# Designing a minibinder against Prosthecobacter ParE

A proline marks the spot where an early strand of this target gives way to a helix, its ring flanked by two leucines. The target is the plasmid stabilization system protein ParE from Prosthecobacter, and the binder is a helical miniprotein of 91 residues.

Target sequence: MGAQVLILPLALADLEEAAEFYDEQEPGLGIEVYAFLKQCLLSLRQTAGLHRQKRGIYRYVVLGRFPYYSVYYRLEAGIALIAAVIDNRRDPQFNEDLLKSRF

Starting binder: MSKYKNKVKYTKKDLKKIEKLQLKAAQLINEPNPDKKKIKKLLKEIAKLFKSAGLSPKQIDFIKDFFYEIMGIEDIFDDDFLEELLKLIKQ

The two are predicted to dock like this:
Amino acid sequence: MGAQVLILPLALADLEEAAEFYDEQEPGLGIEVYAFLKQCLLSLRQTAGLHRQKRGIYRYVVLGRFPYYSVYYRLEAGIALIAAVIDNRRDPQFNEDLLKSRF
Amino acid sequence: MSKYKNKVKYTKKDLKKIEKLQLKAAQLINEPNPDKKKIKKLLKEIAKLFKSAGLSPKQIDFIKDFFYEIMGIEDIFDDDFLEELLKLIKQ
């Protein structure tokens, strides 16, 4: 199944925040986490629609080198619209509120 | 939550417009005979909205990477158009 992947503005801001978080720990690490997450988002070209979903919101739990994120997306006419990249380590109430604001 | 709000400021109206334009551009790019003029206009409008929504220069660099890699426009447009988009985003 080939899908097109689009990143919405606030999800792009989420990627930038993840990169900044890791740059604060070690300069240059932000580039590595960004590259890793980008490849995860691109993998949705093949896997969009195969993840757990509730009410049309799909959740892709990321695995691999930086296994701390969930990618939330909608699937519309073969297009994966990425609305959030959530750090699962943050307070669950904060993450729930953030998702509500975007969906 | 003030730290997050200081990074990116979008109105609901801008977010809806960006999403609608991105969806339309994606549909046109995938048509069997893509209308390059219409796609160029949409991509420029999208680029201006990201900039007008207050994205930092670093965030703009991330967006240029997505125009090239994620939206896959290198097959439809030449390097001159890609450079034009990058200039609009960086403004």
């Amino acid at each position: 199944m080939g899908a097109q992947v689009l990143i919405l503005p606030l999800a792009l801001a989420d990627l930038e925040e993840a990169a900044e978080f890791y740059d604060e720990q070690e300069p240059g690490l932000g580039i590595e986490v960004y590259a890793f997450l980008k490849q995860c988002l691109l993998s949705l070209r093949q896997t969009a629609g195969l993840h757990r979903q509730k009410r049309g919101i799909y959740r892709y739990v990321v695995l691999g080198r930086f296994p701390y994120y969930s990618v939330y997306y909608r699937l519309e006419a073969g297009i994966a619209l990425i609305a959030a990249v959530i750090d699962n380590r943050r307070d669950p109430q904060f993450n729930e509120d953030l998702l509500k604001s975007r969906f | 939550m003030s730290k997050y709000k200081n990074k990116v400021k979008y109105t609901k109206k801008d977010l809806k417009k960006i999403e609608k334009l991105q969806l339309k551009a994606a549909q046109l790019i995938n048509e069997p005979n893509p209308d390059k003029k219409k796609i160029k206009k949409l991509l420029k409008e999208i680029a201006k909205l990201f900039k007008s929504a207050g994205l930092s220069p670093k965030q703009i660099d991330f967006i240029k990477d997505f125009f090239y890699e994620i939206m896959g426009i290198e097959d439809i447009f030449d390097d001159d158009f890609l450079e034009e988009l990058l200039k609009l985003i960086k403004q």

All the structures and effects described here come from a prediction model, and real binding may differ. Each variant makes one or two substitutions in the binder and is compared with the parent sequence, the best design up to that point.

## The target's helical face

Should Tyr4 to Trp be adopted, the target is predicted to be held about equally tightly. Tyr4, in the binder's first helix, has no steady contact. The larger tryptophan lies against the target's Glu17, Glu20, Phe21 and Glu24, with a hydrogen bond to Glu24. Meanwhile the binder's Phe62 shifts its contacts, and hydrogen bonds to the target's Glu16 and Tyr34 disappear. Gains and losses may cancel, and Tyr4 stays.

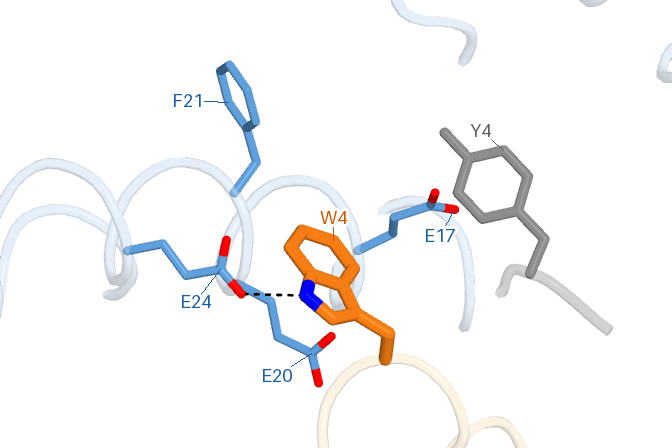
Tyr4 to Trp beside the target's Glu17, Glu20, Phe21 and Glu24, with the old side chain overlaid in gray, the new one in orange and target residues in blue. Dashes in these pictures mark polar contacts in a single prediction; the text counts only contacts that most of the models share.

Our model estimates that Lys7 to Pro with Phe62 to Leu leaves binding about the same. Proline removes the first helix's salt bridge to the target's Glu20. In the fourth helix, Leu62 keeps the phenylalanine's contacts with the target's Glu16 and Tyr34 and trades Ala19 for Leu12. Neither the salt bridge nor the ring seems essential, though one substitution could be offsetting the other. Neither is kept.

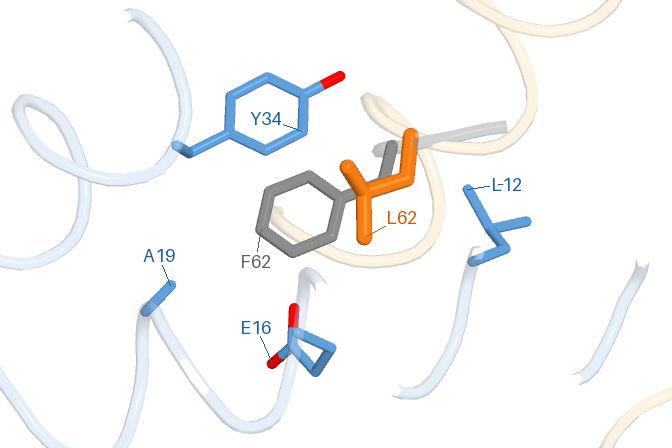
Phe62 to Leu among the target's Leu12, Glu16, Ala19 and Tyr34.

My guess, from the prediction, is that Leu55 to Ala strengthens binding. This position lies in the loop before the binder's fourth helix, and neither side chain steadily touches the target, so contacts do not explain the gain. Ala55 joins the parent sequence.

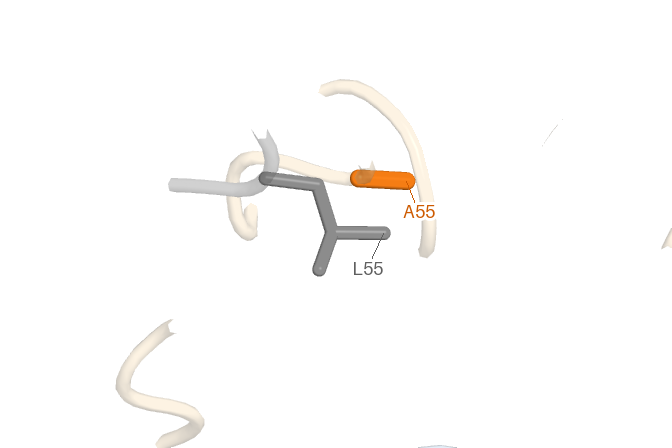
Leu55 to Ala, with no target residue near enough to be drawn.

## The second helix and the target's strands

Should Leu23 to Trp be adopted, the target is expected to be held far more weakly. Leu23, in the binder's second helix, rests on the target's strand residues Ile79 and Leu81. Tryptophan keeps Ile79 but leaves Leu81 for the charged Glu76, a poorer partner for a greasy ring. It is probably too bulky for this spot, and small contact gains elsewhere do not compensate. Leu23 stays.

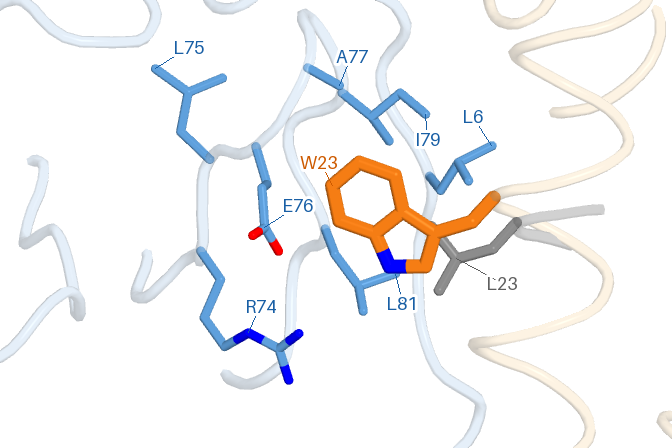
Leu23 to Trp near the target's Glu76, Ile79 and Leu81.

Our model estimates that Glu19 to Tyr with Leu23 to Phe greatly diminishes binding, and it cannot place this variant reliably. In the parent, Glu19 touches the target's Leu8 and forms a salt bridge with Arg74, while Leu23 sits one turn along the helix. Two rings so close together may crowd the strands, but their effects cannot be separated. Both are dropped.

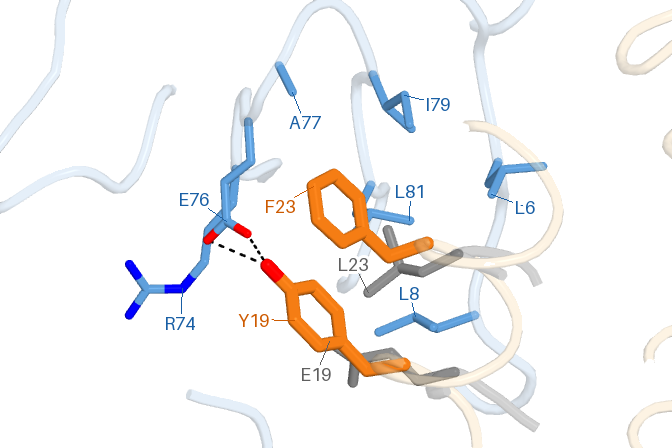
Glu19 to Tyr and Leu23 to Phe opposite the target's Leu8, Arg74, Ile79 and Leu81.

My guess is that Ile18 to Phe with Glu19 to Asp weakens binding greatly, as the prediction suggests. No dependable complex emerges. The parent's Ile18 presses against the target's Pro9, where phenylalanine may not fit. Aspartate keeps the charge at position 19 but has less reach toward the target's Leu8 and Arg74. Either could be responsible, and the parent is unchanged.

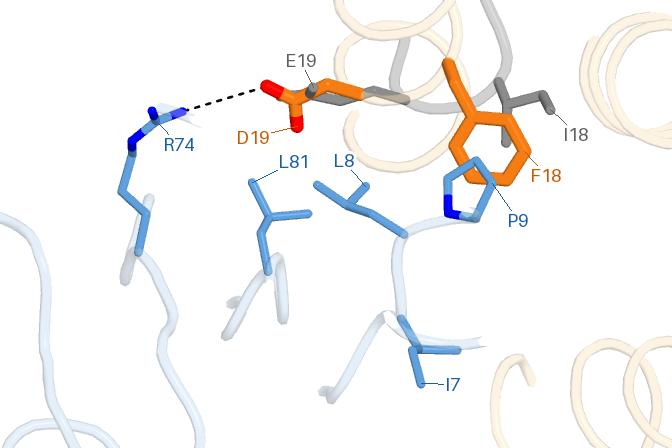
Ile18 to Phe and Glu19 to Asp near the target's Leu8, Pro9 and Arg74.

Should Lys5 to Phe and Glu19 to Ser be adopted, the target is predicted to be held much more weakly. The binder's position becomes uncertain. Lys5 only grazes the target's Glu17, though a hydrophobic ring seems an unlikely match for that acidic neighbor. Serine is probably too small to cover the target's Leu8 and cannot form the salt bridge. The pair is discarded without revealing which matters more.

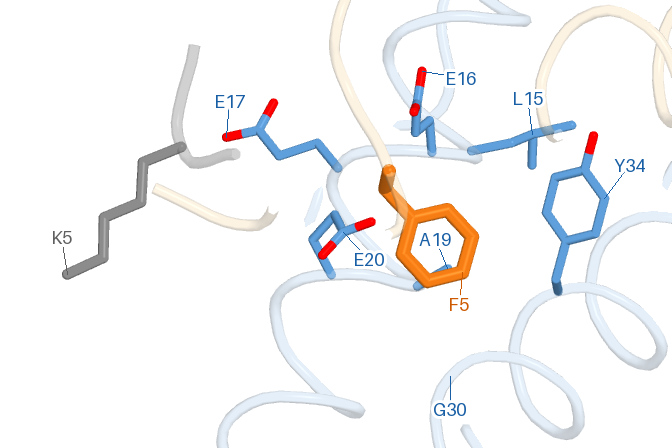
Lys5 to Phe, overlaid on the parent's pose, near the target's Glu16, Glu17 and Glu20.

## Around the target's Pro9 and Tyr34

Our model estimates that Asp61 to Gly makes little difference to binding. The position is in the binder's fourth helix and has no lasting target contact with either residue. Even glycine, which usually destabilizes helices, appears tolerated, but it offers no advantage and Asp61 stays.

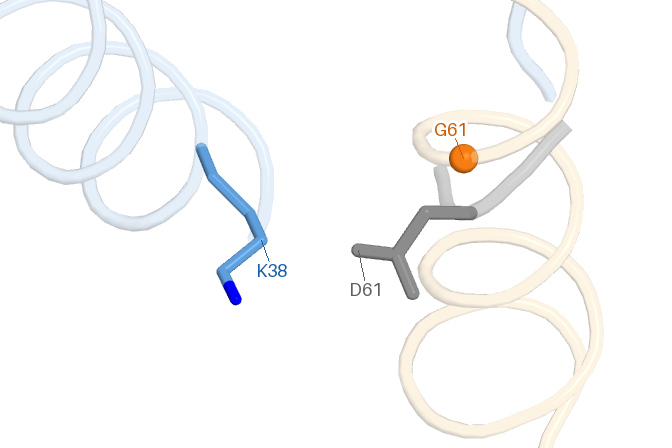
Asp61 to Gly near the target's Lys38.

My guess, following the model, is that Tyr10 to Gln sharply weakens binding. Tyr10, in the loop after the binder's first helix, lies against the target's Pro9, and the variant has no reliable pose. Aromatic rings make good partners for proline, and a flexible, polar glutamine probably cannot supply the same flat surface. The tyrosine is retained.

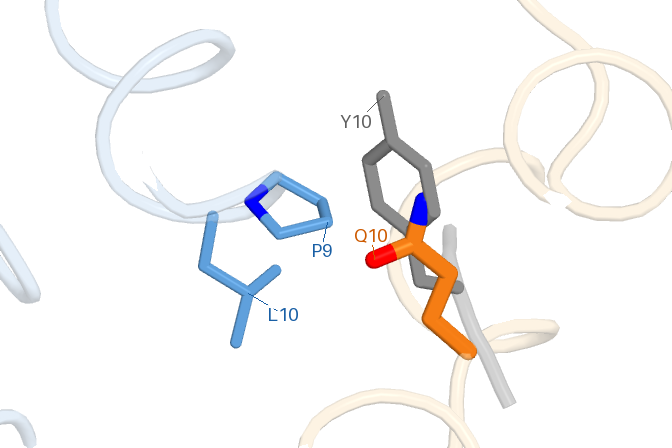
Tyr10 to Gln beside the target's Pro9 and Leu10.

Should Phe50 to Glu and Gln59 to Leu be adopted, the target is expected to be held more tightly. Phe50, in the binder's third helix, contacts the target's Pro9 and Leu12, whereas glutamate only brushes Pro9. In the fourth helix, Leu59 gives up the glutamine's hydrogen bond to the target's Glu16 and packs against both Leu12 and Glu16. The binder's Tyr10, Phe62 and Glu69 also gain contacts. Leucine plausibly suits this partly hydrophobic patch, but neither substitution can be credited alone. Both enter the parent sequence.

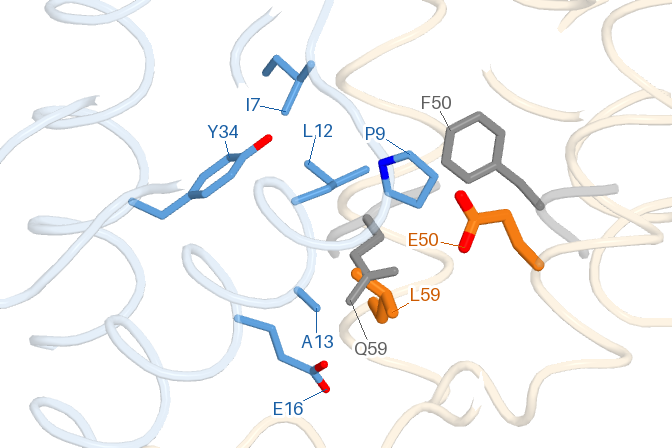
Phe50 to Glu and Gln59 to Leu around the target's Pro9, Leu12 and Glu16.

Our model estimates that Lys5 to Arg with Asp65 to Glu greatly diminishes binding, leaving no trustworthy pose. Both substitutions preserve charge. Lys5 has no steady contact in this parent, but Asp65, in the fourth helix, hydrogen bonds to the target's Tyr34 and forms a salt bridge with Lys38. An extra carbon might misalign those interactions, although the arginine could also be at fault. Neither is kept.

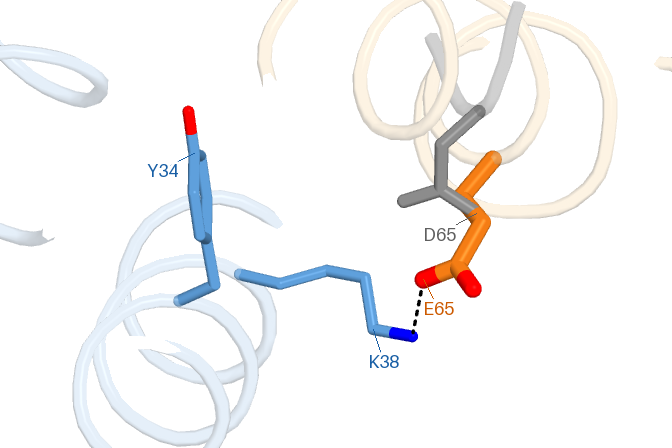
Asp65 to Glu facing the target's Tyr34 and Lys38.

## The target's first strand and adjoining helix

My guess is that Ala26 to Lys weakens binding severely, since the model no longer finds a convincing complex. Ala26, in the binder's second helix, sits against the target's Leu6. A methyl group lets helix and strand approach closely, while a long, charged lysine probably lacks room. Ala26 stays.

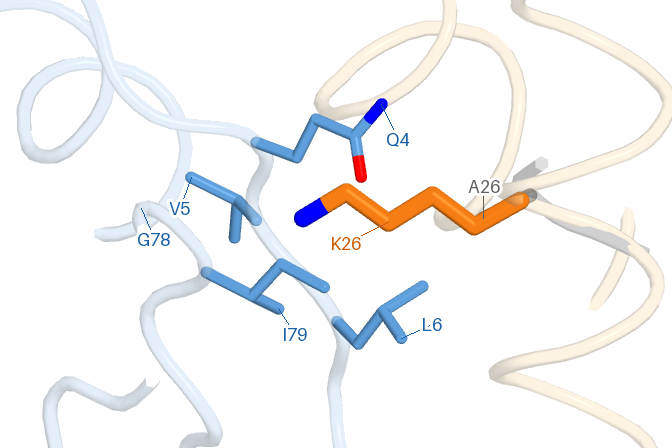
Ala26 to Lys, overlaid on the parent's pose, near the target's Gln4, Leu6 and Ile79.

Should Gln22 to Trp be adopted, the target is predicted to be held far more weakly. One turn from Ala26, the binder's Gln22 hydrogen bonds to the backbone of the target's Ile7. An amide is well suited to a strand's exposed edge. Tryptophan probably loses that bond while adding bulk, and the model cannot settle on a placement. Gln22 remains.

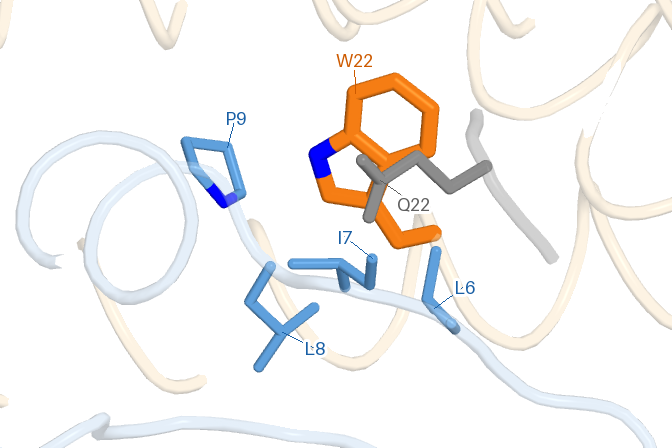
Gln22 to Trp beside the target's Leu6, Ile7, Leu8 and Pro9.

Our model estimates that Phe62 to Ile boosts binding. In this parent, the ring contacts the target's Leu12, Leu15, Glu16, Ala19 and Tyr34, and isoleucine keeps all but Ala19. The binder's Lys58 gains contact with the target's Glu20, while its Glu69 loses some packing on Lys38 and a backbone hydrogen bond with Arg45. A compact side chain may seat the fourth helix better, though the contacts do not establish this. The earlier leucine, neutral alongside another substitution, also suggests that no ring is needed. Ile62 is carried forward.

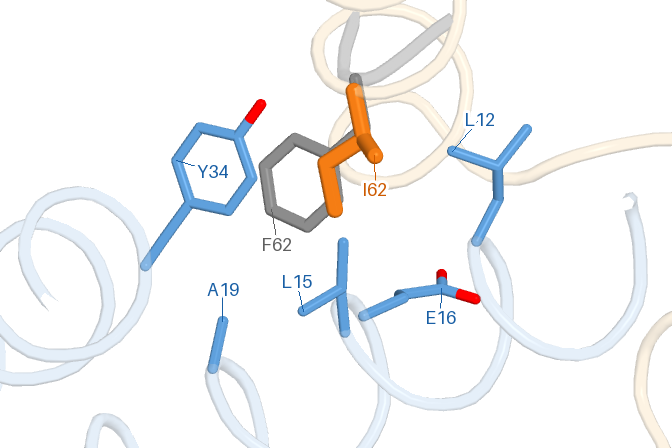
Phe62 to Ile among the target's Leu12, Leu15, Glu16, Ala19 and Tyr34.

## The target's Leu8 patch and acidic rim

My guess, based on the prediction, is that Glu19 to Trp greatly weakens binding. The binder's Glu19 touches the target's Leu8 and pairs with Arg74, although it also sits near the like-charged Glu76. Tryptophan exchanges that charge for a broad hydrophobic surface. In this parent the model gives no reliable pose from which to read a cause, and the variant is set aside.

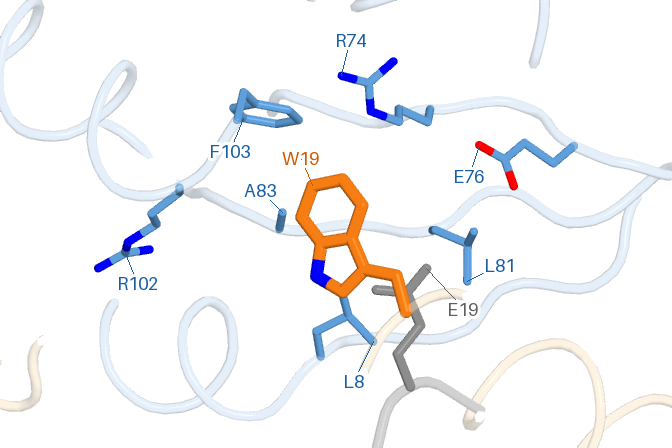
Glu19 to Trp near the target's Leu8, Arg74, Glu76 and Leu81.

Should Lys7 to Arg and Phe66 to Arg be adopted, the target is expected to be held much more weakly. Again the complex is uncertain. Arg7 could in principle keep the salt bridge to the target's Glu20. Phe66, in the fourth helix, nestles among the target's Leu6, Ile7 and Leu12, where burying a charge should be costly. That makes Arg66 the likelier cause, though it is not tested alone. Both are dropped.

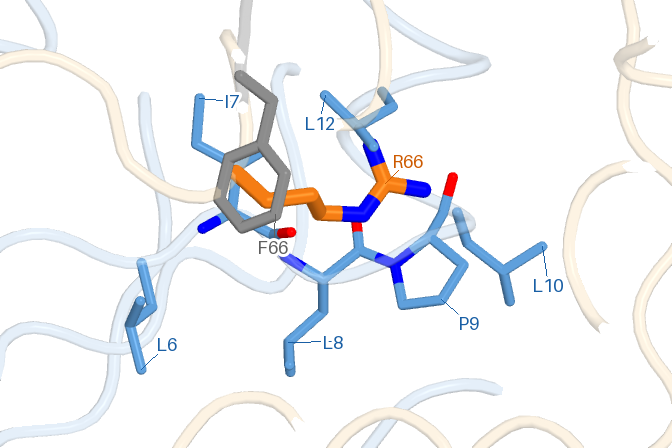
Phe66 to Arg, overlaid on the parent's pose, among the target's Leu6, Ile7 and Leu12.

Our model estimates that Glu19 to Val with Gln22 to Tyr sharply diminishes binding, with no dependable placement. Valine cannot pair with the target's Arg74, and tyrosine replaces the amide that bonds to its Ile7 backbone. The result echoes tryptophan at position 22, although valine may contribute too. The parent stands.

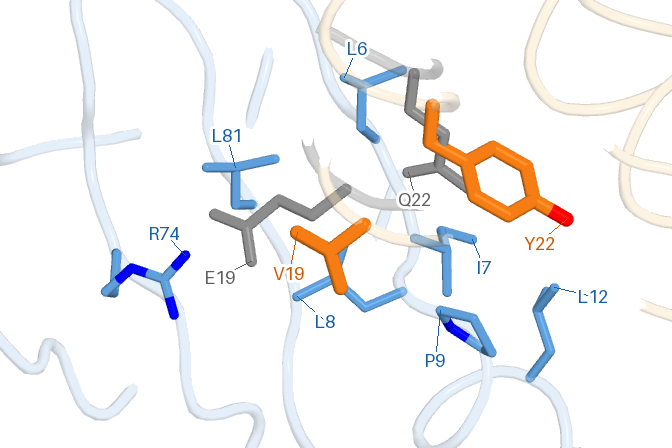
Glu19 to Val and Gln22 to Tyr, overlaid on the parent's pose, near the target's Ile7, Leu8 and Arg74.

My guess, with the model's support, is that Glu19 to Trp with Glu50 to Phe strengthens binding. Trp19 gives up the salt bridge and spreads across the target's Leu6, Ile7, Leu8, Leu81, Ile82 and Ala83. The restored Phe50 rests on the target's Pro9, which glutamate only skimmed. The binder's Ser2 and Tyr4 gain contacts, while its Leu15 and Asp65 lose some.

The same tryptophan fares badly with Glu50, so Phe50 makes the difference between those two variants, perhaps by steadying the binder against the proline. Phe50 is not tried alone in this parent, leaving the tryptophan's own share unknown. Both substitutions are kept.

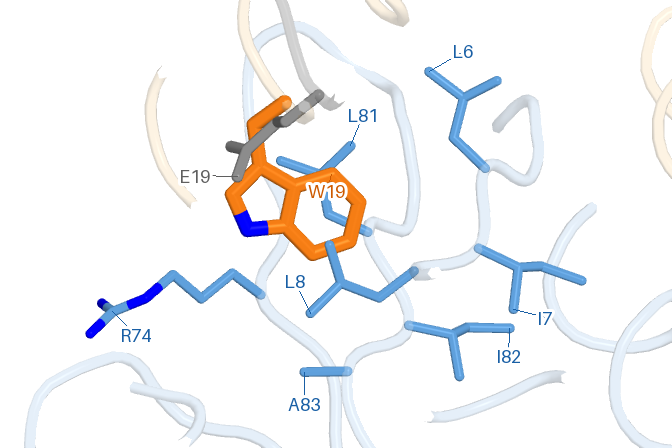
Glu19 to Trp against the target's Leu6, Ile7, Leu8, Leu81, Ile82 and Ala83.

Should Ser2 to Lys and Lys58 to Asp be adopted, the target is predicted to be held far more weakly. The model loses confidence in the pose. Ser2, at the binder's tip, hydrogen bonds to the target's Glu16. Lys58, in the fourth helix, lies along the target's Glu16 and Glu20 and forms a salt bridge with Asp23. An aspartate there would probably be repelled, though Lys2 may share the blame. Neither is adopted.

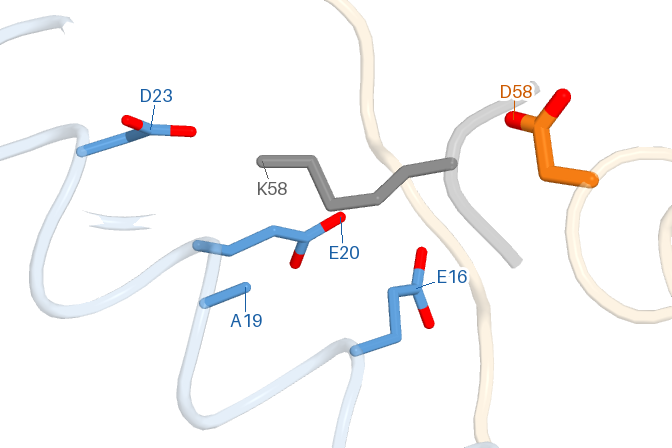
Lys58 to Asp, overlaid on the parent's pose, facing the target's Glu16, Glu20 and Asp23.

## What this target wants from a binder

The best design differs from the start by Glu19 to Trp, Leu55 to Ala, Gln59 to Leu and Phe62 to Ile. It is predicted to bind far better, with a confidently modelled interface.

Final binder: MSKYKNKVKYTKKDLKKIWKLQLKAAQLINEPNPDKKKIKKLLKEIAKLFKSAGASPKLIDIIKDFFYEIMGIEDIFDDDFLEELLKLIKQ

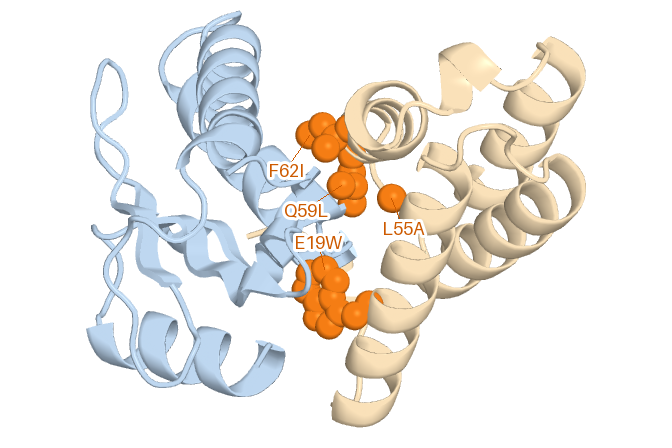
The final complex, with the target in pale blue, the binder in pale orange and side chains that differ from the start as orange spheres.

The predictions favor hydrophobic cover from the target's Leu6 through Leu12 and across Ile79 to Ala83. The binder's Tyr10, Ile18 and Phe50 surround the target's Pro9. Along the strands, the favored binder residues are a broad Trp19, provided Phe50 accompanies it, a medium-sized Leu23, a small Ala26 and a hydrophobic Phe66. On the target's helical face, the aliphatic Leu59 and Ile62 fit well.

The favored polar residues each have a specific partner. The binder's Gln22 meets the target's Ile7 backbone, its Asp65 meets Tyr34 and Lys38, and its Lys58 meets Asp23 on the acidic rim.

The predictions argue against large rings at binder positions 22 and 23, lysine at 26, glutamine at 10 and Trp19 paired with Glu50. With less certainty, because these come from double substitutions, they also disfavor a charge at 66, a longer acid at 65 and a negative charge at 58.